Client: The target is arsenate reductase from Flavobacteriaceae: MGVISTDKNEIKLFFHSESSIGKQVLAYVLASEKKILTIDISKTNVTGTQWVELAKGLGVSISDLIDQEHPDFVKNYGDHPNLDQEDWLKLLDKQPEVLTKPIAIIGNQYVQLESEADFVKYIEPDSKDVK

The starting minibinder is: SVVGALDRAYKILSLLAEPGSEIAIKLAELRRRVDLLEGGRLSPRERRREIEESVRIVREVAARAIREHPEFRGTLEYIVAKVDLLFAAQ

The predicted pose of the binder on its target:
């Protein structure tokens, strides 16, 4: 039961368009001539099932997707909250801005992106210089 | 194509434009010119002029955007270089 398409020729990017890293990766996507499906989680509702699939693909827990140092998270939950998976999923649904890193699906590979340069490595691995 | 690169440059720069800002005003002009170019109704001379003006706007706005948002320098320099390359090939 895959709710997220796994077409080998498709690149998908889950990001929050108001985050600095989200804007940087989106700017690179727009500059790229590659076909990339963008899912702006500030405008598109990502389901709990989709989040579970993303976490499974990344090999992490739902809580690992959340920036637990985000000012809004710390204000609401403090340090080291005792939440279960359903609580984390509800948090992502209500406050998607707490997503720690953009998530890309490149073919069958799930990755969390640390930077726009990180994204470039995955989609243009044989080209270091733009010309 | 150069027109395609101008359209992409518009979209990237639009991520950085605050409503009512000088960048937003210049991007509105860029949008109009790119729309004319995409419409395919320009004479060859008119088309070249519109491309030249669009390239000038992209360079100007990108330079300002880099100063205000240095974290976008790499991507903005890339798209400007792409526009410059395709324009030179006209």
């Amino acid at each position: 039961m895959g709710v997220i398409s796994t077409d080998k020729n498709e690149i998908k990017l889950f990001f929050h368009s108001e985050s600095s890293i989200g804007k940087q990766v989106l700017a690179y996507v727009l500059a790229s001539e590659k076909k990339i499906l963008t899912i702006d989680i500030s405008k598109t509702n990502v389901t709990g099932t989709q989040w579970v699939e993303l976490a499974k693909g990344l090999g992490v827990s739902i809580s690992d997707l959340i920036d637990q140092e985000h000012p809004d998270f710390v204000k609401n939950y403090g340090d080291h909250p005792n939440l279960d998976q359903e609580d984390w999923l509800k948090l992502l649904d209500k406050q998607p801005e707490v997503l720690t890193k953009p998530i890309a699906i490149i073919g069958n590979q799930y990755v969390q992106l640390e930077s726009e340069a990180d994204f470039v490595k995955y989609i243009e691995p044989d080209s270091k210089d733009v010309k | 194509s150069v027109v395609g690169a101008l359209d992409r440059a518009y979209k990237i720069l639009s991520l950085l434009a605050e409503p009512g800002s000088e960048i937003a005003i210049k991007l509105a002009e860029l949008r109009r010119r790119v729309d004319l170019l995409e419409g395919g109704r320009l004479s060859p001379r008119e088309r070249r002029r519109e491309i030249e003006e669009s390239v000038r706007i992209v360079r100007e706005v990108a330079a300002r955007a880099i100063r205000e948002h240095p974290e976008f320098r790499g991507t903005l320099e890339y798209i400007v270089a792409k526009v410059d390359l395709l324009f030179a090939a006209q």

Consultant: All structures and binding outcomes discussed here are computed, not measured.

Client: The first round changes the binder by R8N+F72N+K82L. R8 touches target A31 and forms a salt bridge with E33, F72 rests on target K23, Q24 and A27, and K82 grazes E33.

Consultant: The combination is predicted to destabilize the complex, and no reliable pose emerges. Losing the aromatic ring may matter, but no single replacement can be blamed.

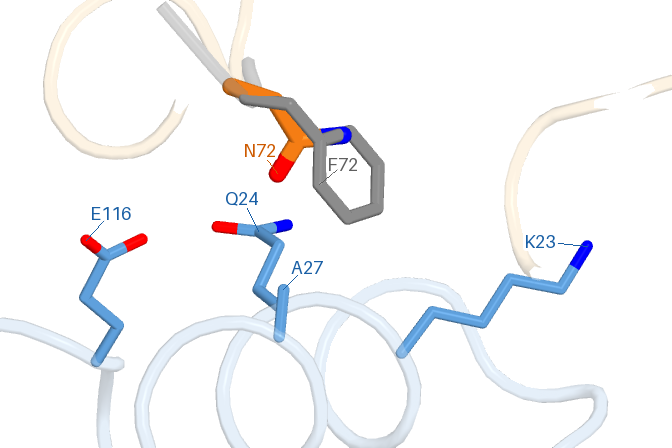
F72N on the earlier pose near target K23, Q24, A27 and E116, with the old side chain gray, the new orange and target residues blue. Here and below, any dashes link polar atoms that lie close in one sampled model; the text counts only contacts that most of the models share.

Client: What about L86R? In helix 4, L86 has no lasting contact with the target.

Consultant: It is predicted to destabilize the complex. The binder's placement becomes uncertain, and the contacts don't explain why.

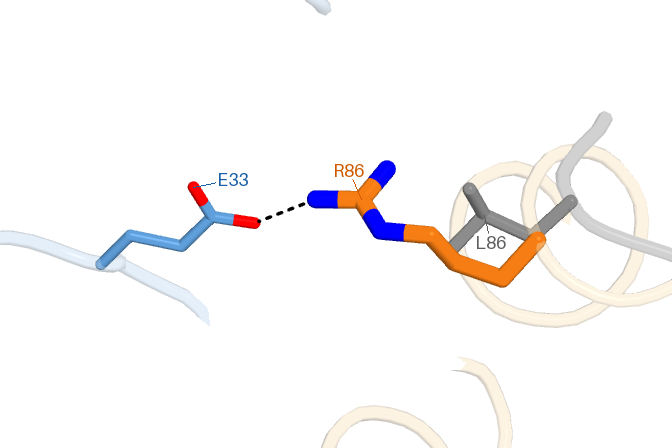
L86R with target E33.

Client: And E71R, at a loop residue lying against target Q24?

Consultant: Destabilization is predicted, with no dependable pose. Reversing the charge may be unfavorable near target K23.

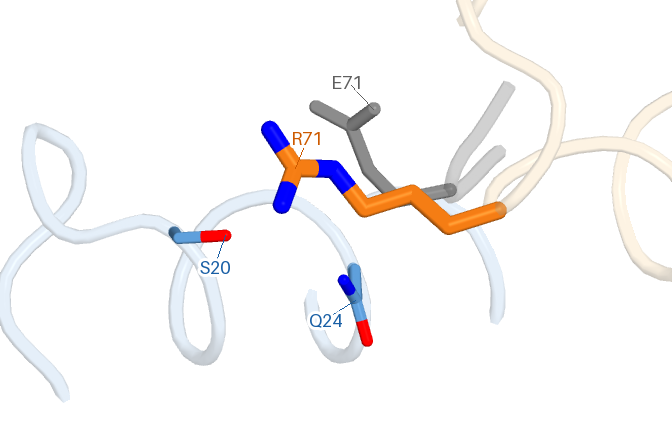
E71R with target S20 and Q24.

Client: L15Y replaces a helix 1 leucine nestled against target L26, A27 and L30.

Consultant: Tyrosine is predicted to destabilize the complex. No convincing arrangement appears, perhaps because a rigid, polar-tipped ring fits this nonpolar patch poorly. The start remains the incumbent.

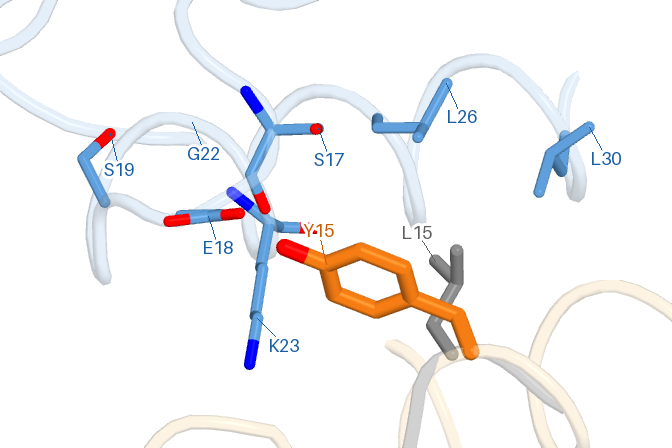
L15Y on the earlier pose, near target K23, L26 and L30.

Client: How does T75P fare? Early in helix 4, T75 touches target A27 and hydrogen-bonds to E116.

Consultant: It is predicted to stabilize the complex and becomes the incumbent. P75 gives up the hydrogen bond but meets target A27 and Y28. Binder Y78 also reaches Y28, while E71 eases off target Q24. Proline is often tolerated in a helix's first turn, and its ring probably suits this nonpolar surface.

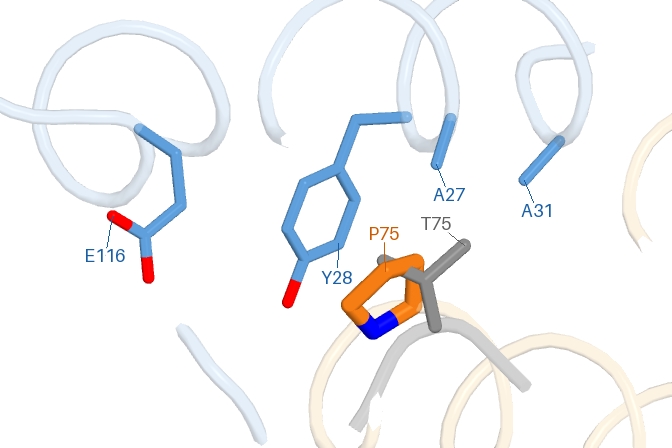
T75P with target A27, Y28, A31 and E116.

Client: Next is K82N in helix 4, where the lysine only brushes target E33 and E124.

Consultant: This is predicted to destabilize the complex severely, leaving no trustworthy pose. Asparagine may forfeit attraction to those acidic residues without offering nonpolar packing in return, and it favors helices less.

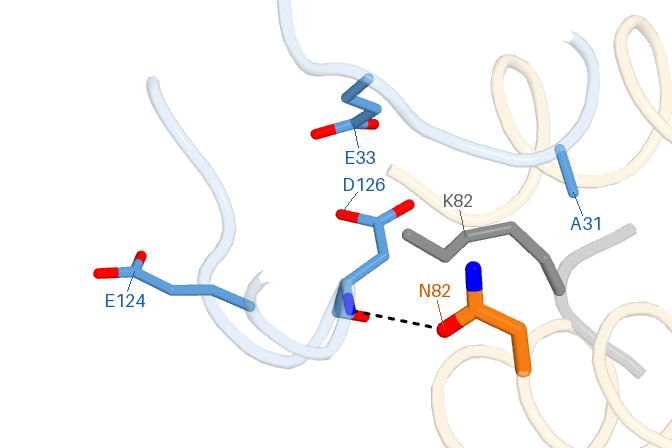
K82N with target A31, E33, E124 and D126.

Client: Does R59K matter? R59, in helix 3, makes no consistent target contact.

Consultant: Predicted stability is essentially unchanged, so the incumbent stays. Lysine keeps the charge and likewise sits outside the interface.

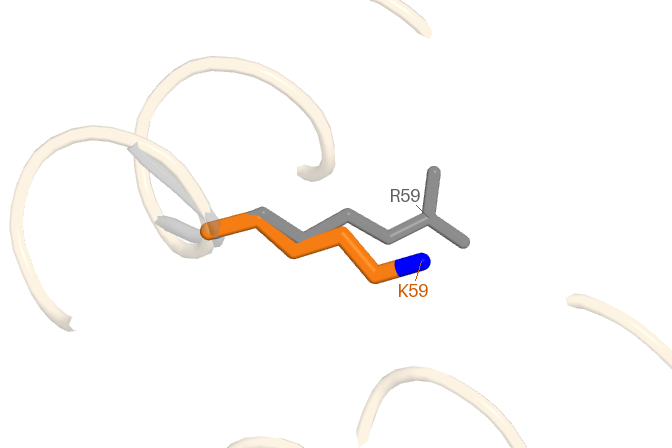
R59K with the old binder laid onto the new pose and no target residue close enough to draw.

Client: Consider R8S+I12V+F72Y. R8 now hydrogen-bonds to the target's A31 backbone besides pairing with E33. I12 covers target A27, L30 and A31, and F72 meets target K23 and A27.

Consultant: The complex is predicted to be about as stable, and the set is not kept. V12 and Y72 retain the same partners, while S8 touches only A31. A backbone hydrogen bond between binder A5 and target E33 may compensate, as may binder Y78 reaching target I123.

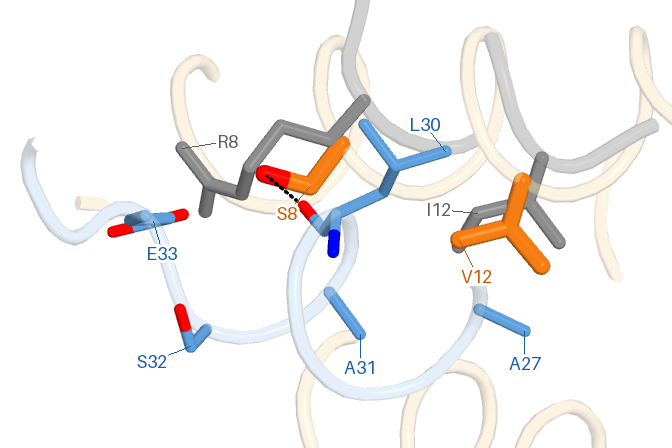
R8S+I12V with target A27, L30, A31 and E33.

Client: What if R8G removes that helix 1 side chain from target A31 and E33 altogether?

Consultant: The prediction is neutral, and the incumbent holds. G8 just skims target L30, and binder K82 picks up a hydrogen bond to the A31 backbone. The salt bridge seems dispensable here.

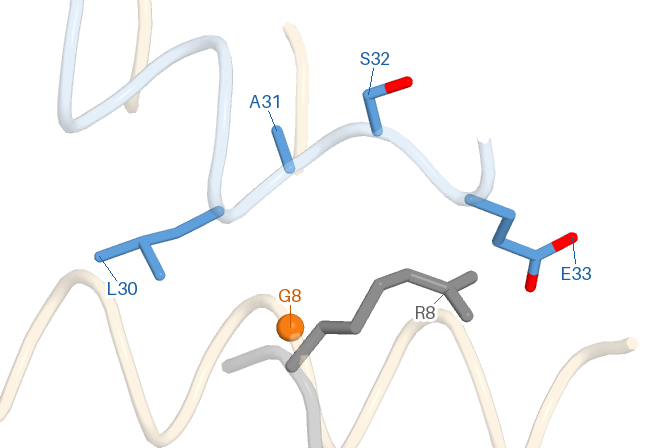
R8G with target L30, A31, S32 and E33.

Client: And R8I, in place of the same contacts?

Consultant: No real shift in stability is predicted, so R8 stays. I8 leans on target L30 and binder E71 regains target Q24, but binder L15 loses L30 and Y78 loses target Y28. The gains and losses plausibly cancel.

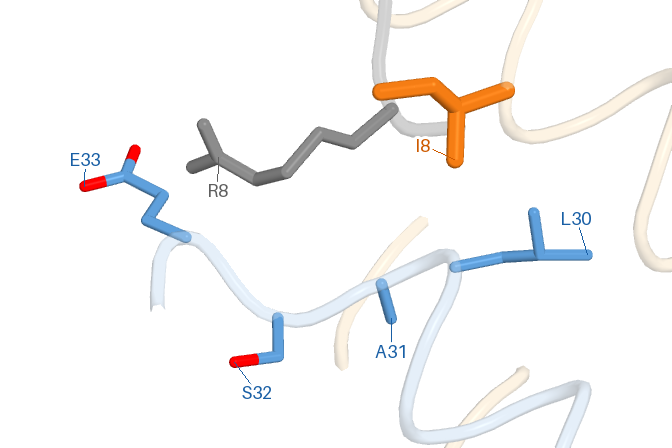
R8I with target L30, A31, S32 and E33.

Client: Now L15F+E71Y+E77D. L15 sits on target L26, A27 and L30, E71 hardly reaches target Q24, and E77 in helix 4 has no regular target partner.

Consultant: Together they are predicted to destabilize the complex greatly, and the pose is unresolved. A ring at position 15 is a suspect, given L15Y, but this round cannot separate the three.

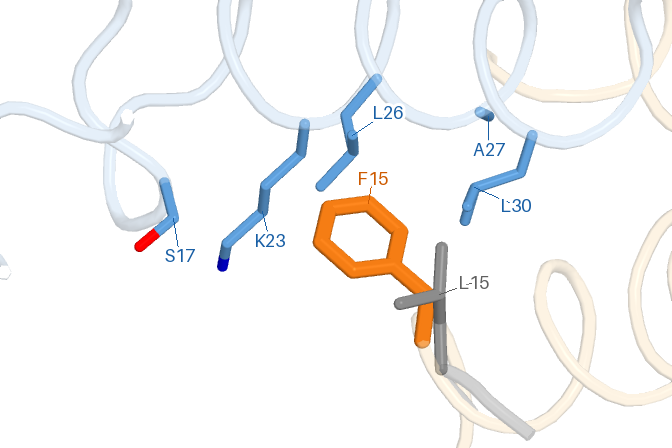
L15F with target K23, L26, A27 and L30.

Client: What does L15W alone do on that patch of target L26, A27 and L30?

Consultant: It is predicted to destabilize the complex and is dropped. W15 keeps only L26, suggesting that the bulky ring cannot settle where leucine does.

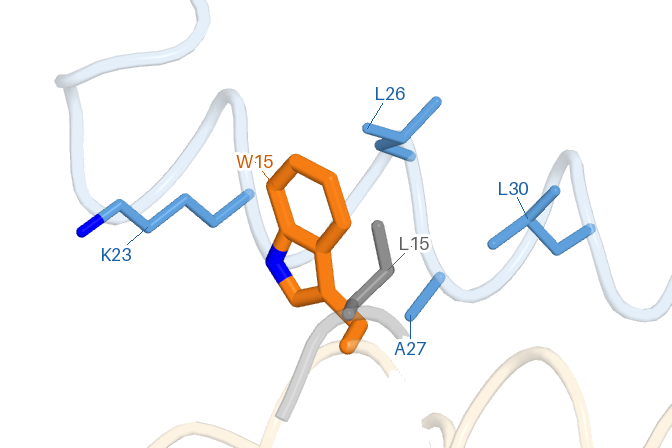
L15W with target K23, L26, A27 and L30.

Client: Take I12A+L15M+L86R. Between them, I12 and L15 cover target L26, A27, L30 and A31, while L86 has no steady partner.

Consultant: This set is predicted to stabilize the complex greatly and becomes the incumbent. A12 keeps L30 and A31, M15 adds target K23 to leucine's contacts, and R86 forms a salt bridge with target E33. Binder P75 and Y78 gain target Q24 and I123, respectively. A small residue beside flexible methionine may let the helices seat better. No replacement earns the credit alone, and L86R by itself is unfavorable in the starting design, so context may matter.

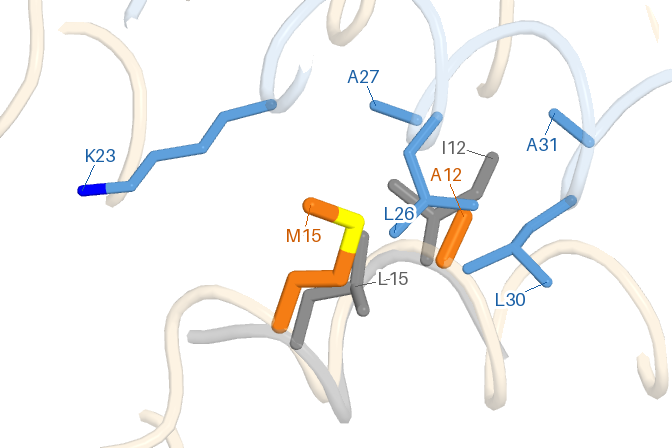
I12A+L15M with target K23, L26, A27, L30 and A31.

Client: How about K82V? In this incumbent, K82 forms salt bridges with target E33 and E124.

Consultant: Valine is predicted to stabilize the complex and is carried forward. V82 rests against E33. Binder Y78 trades its E124 contacts for hydrogen bonds to target S32 and the I123 backbone, while R8 loses its bond to the target's A31 backbone. With binder R86 already pairing with E33, compact packing may be worth more than another charge.

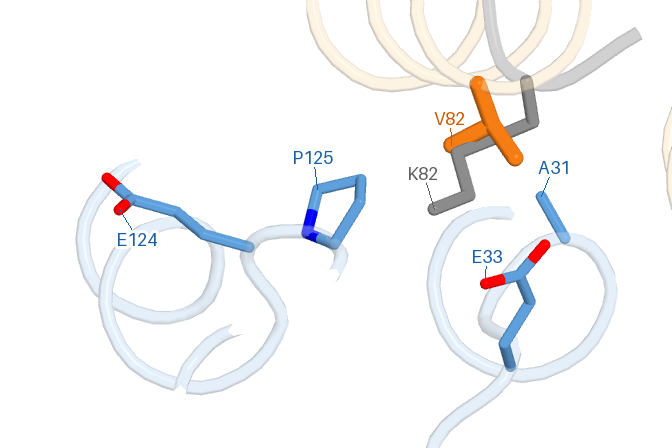
K82V with target A31, E33, E124 and P125.

Client: A12Y replaces the alanine facing target L30 and A31.

Consultant: Strong destabilization of the complex is predicted, without a credible pose. Tyrosine is probably too large for the gap between the helices, and A12 stays.

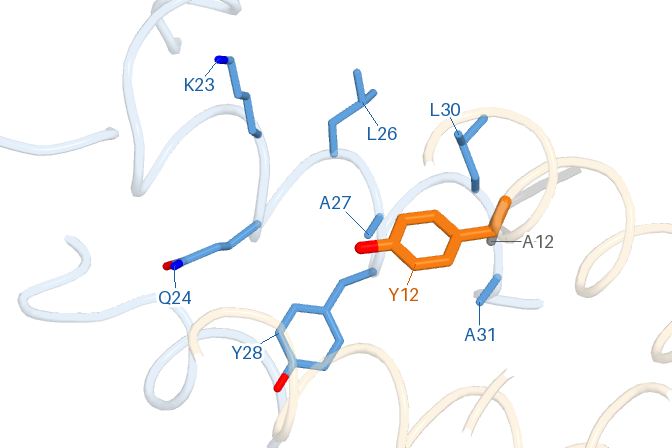
A12Y on the earlier pose, near target A27, L30 and A31.

Client: What of F72Y+Y78F+R86G? F72 touches target K23, Q24 and A27. Y78 lies against target Y28, A31, S32 and I123 with its two hydrogen bonds, and R86 pairs with target E33.

Consultant: They are predicted to destabilize the complex sharply and are not kept. Y72 retains only Q24, F78 gains target P125 but loses S32 and both hydrogen bonds, and G86 loses the salt bridge. New contacts from helix 1 apparently cannot compensate, though each replacement's share is unknown.

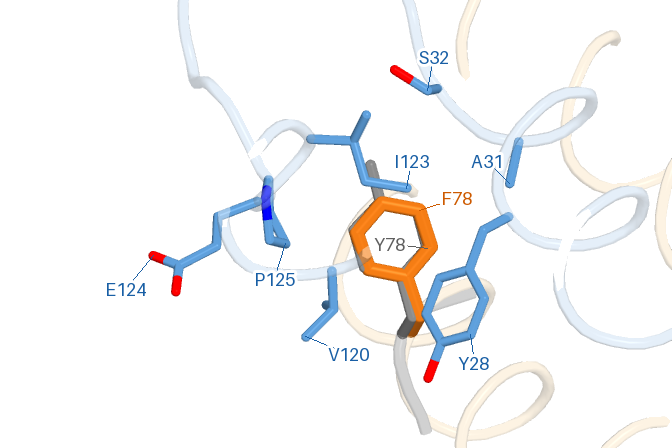
Y78F with target Y28, A31, S32, I123 and P125.

Client: And R8L, where R8 now simply lies against target A31 and E33?

Consultant: Leucine is predicted to destabilize the complex. It keeps both partners, and binder I79 gains A31, so the contacts don't explain the result.

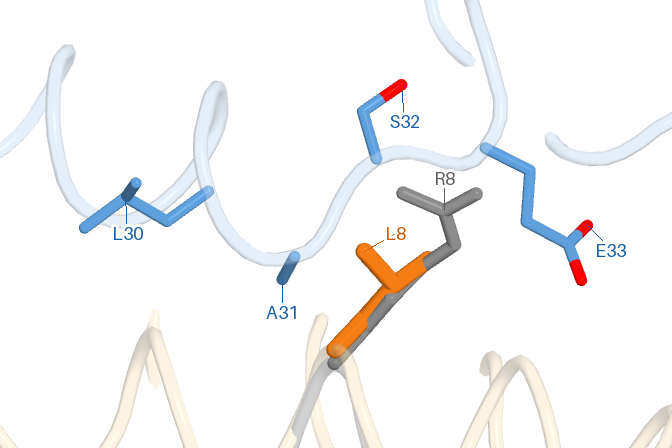
R8L with target L30, A31, S32 and E33.

Client: Which design comes out best overall?

Consultant: The one carrying I12A+L15M+T75P+K82V+L86R, predicted to form a far more stable complex than the start: SVVGALDRAYKALSMLAEPGSEIAIKLAELRRRVDLLEGGRLSPRERRREIEESVRIVREVAARAIREHPEFRGPLEYIVAVVDLRFAAQ

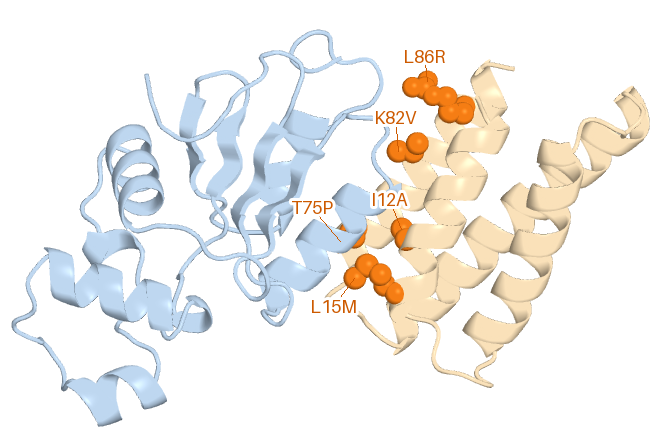
The final complex, with the target pale blue, the binder pale orange and side chains that differ from the start as orange spheres.

Client: So what does this target want from a binder?

Consultant: The predictions favor close, mostly nonpolar packing along the target helix from K23 to A31. On binder helix 1, that means a small residue at 12 and a flexible, nonaromatic one at 15, with alanine and methionine supported as part of a set. F72 and P75 cover target K23, Q24, A27 and Y28, while Y78 supplies both a ring and hydrogen bonds to target S32 and the I123 backbone. Near target E33, the favored pairing is valine at binder position 82 with arginine at 86.

Binder position 8 tolerates several replacements, though leucine is disfavored in the best design. The predictions also argue against aromatic rings at 12 or 15, arginine at 71, asparagine at 82, and changing F72, Y78 and R86 together in a way that strips their contacts.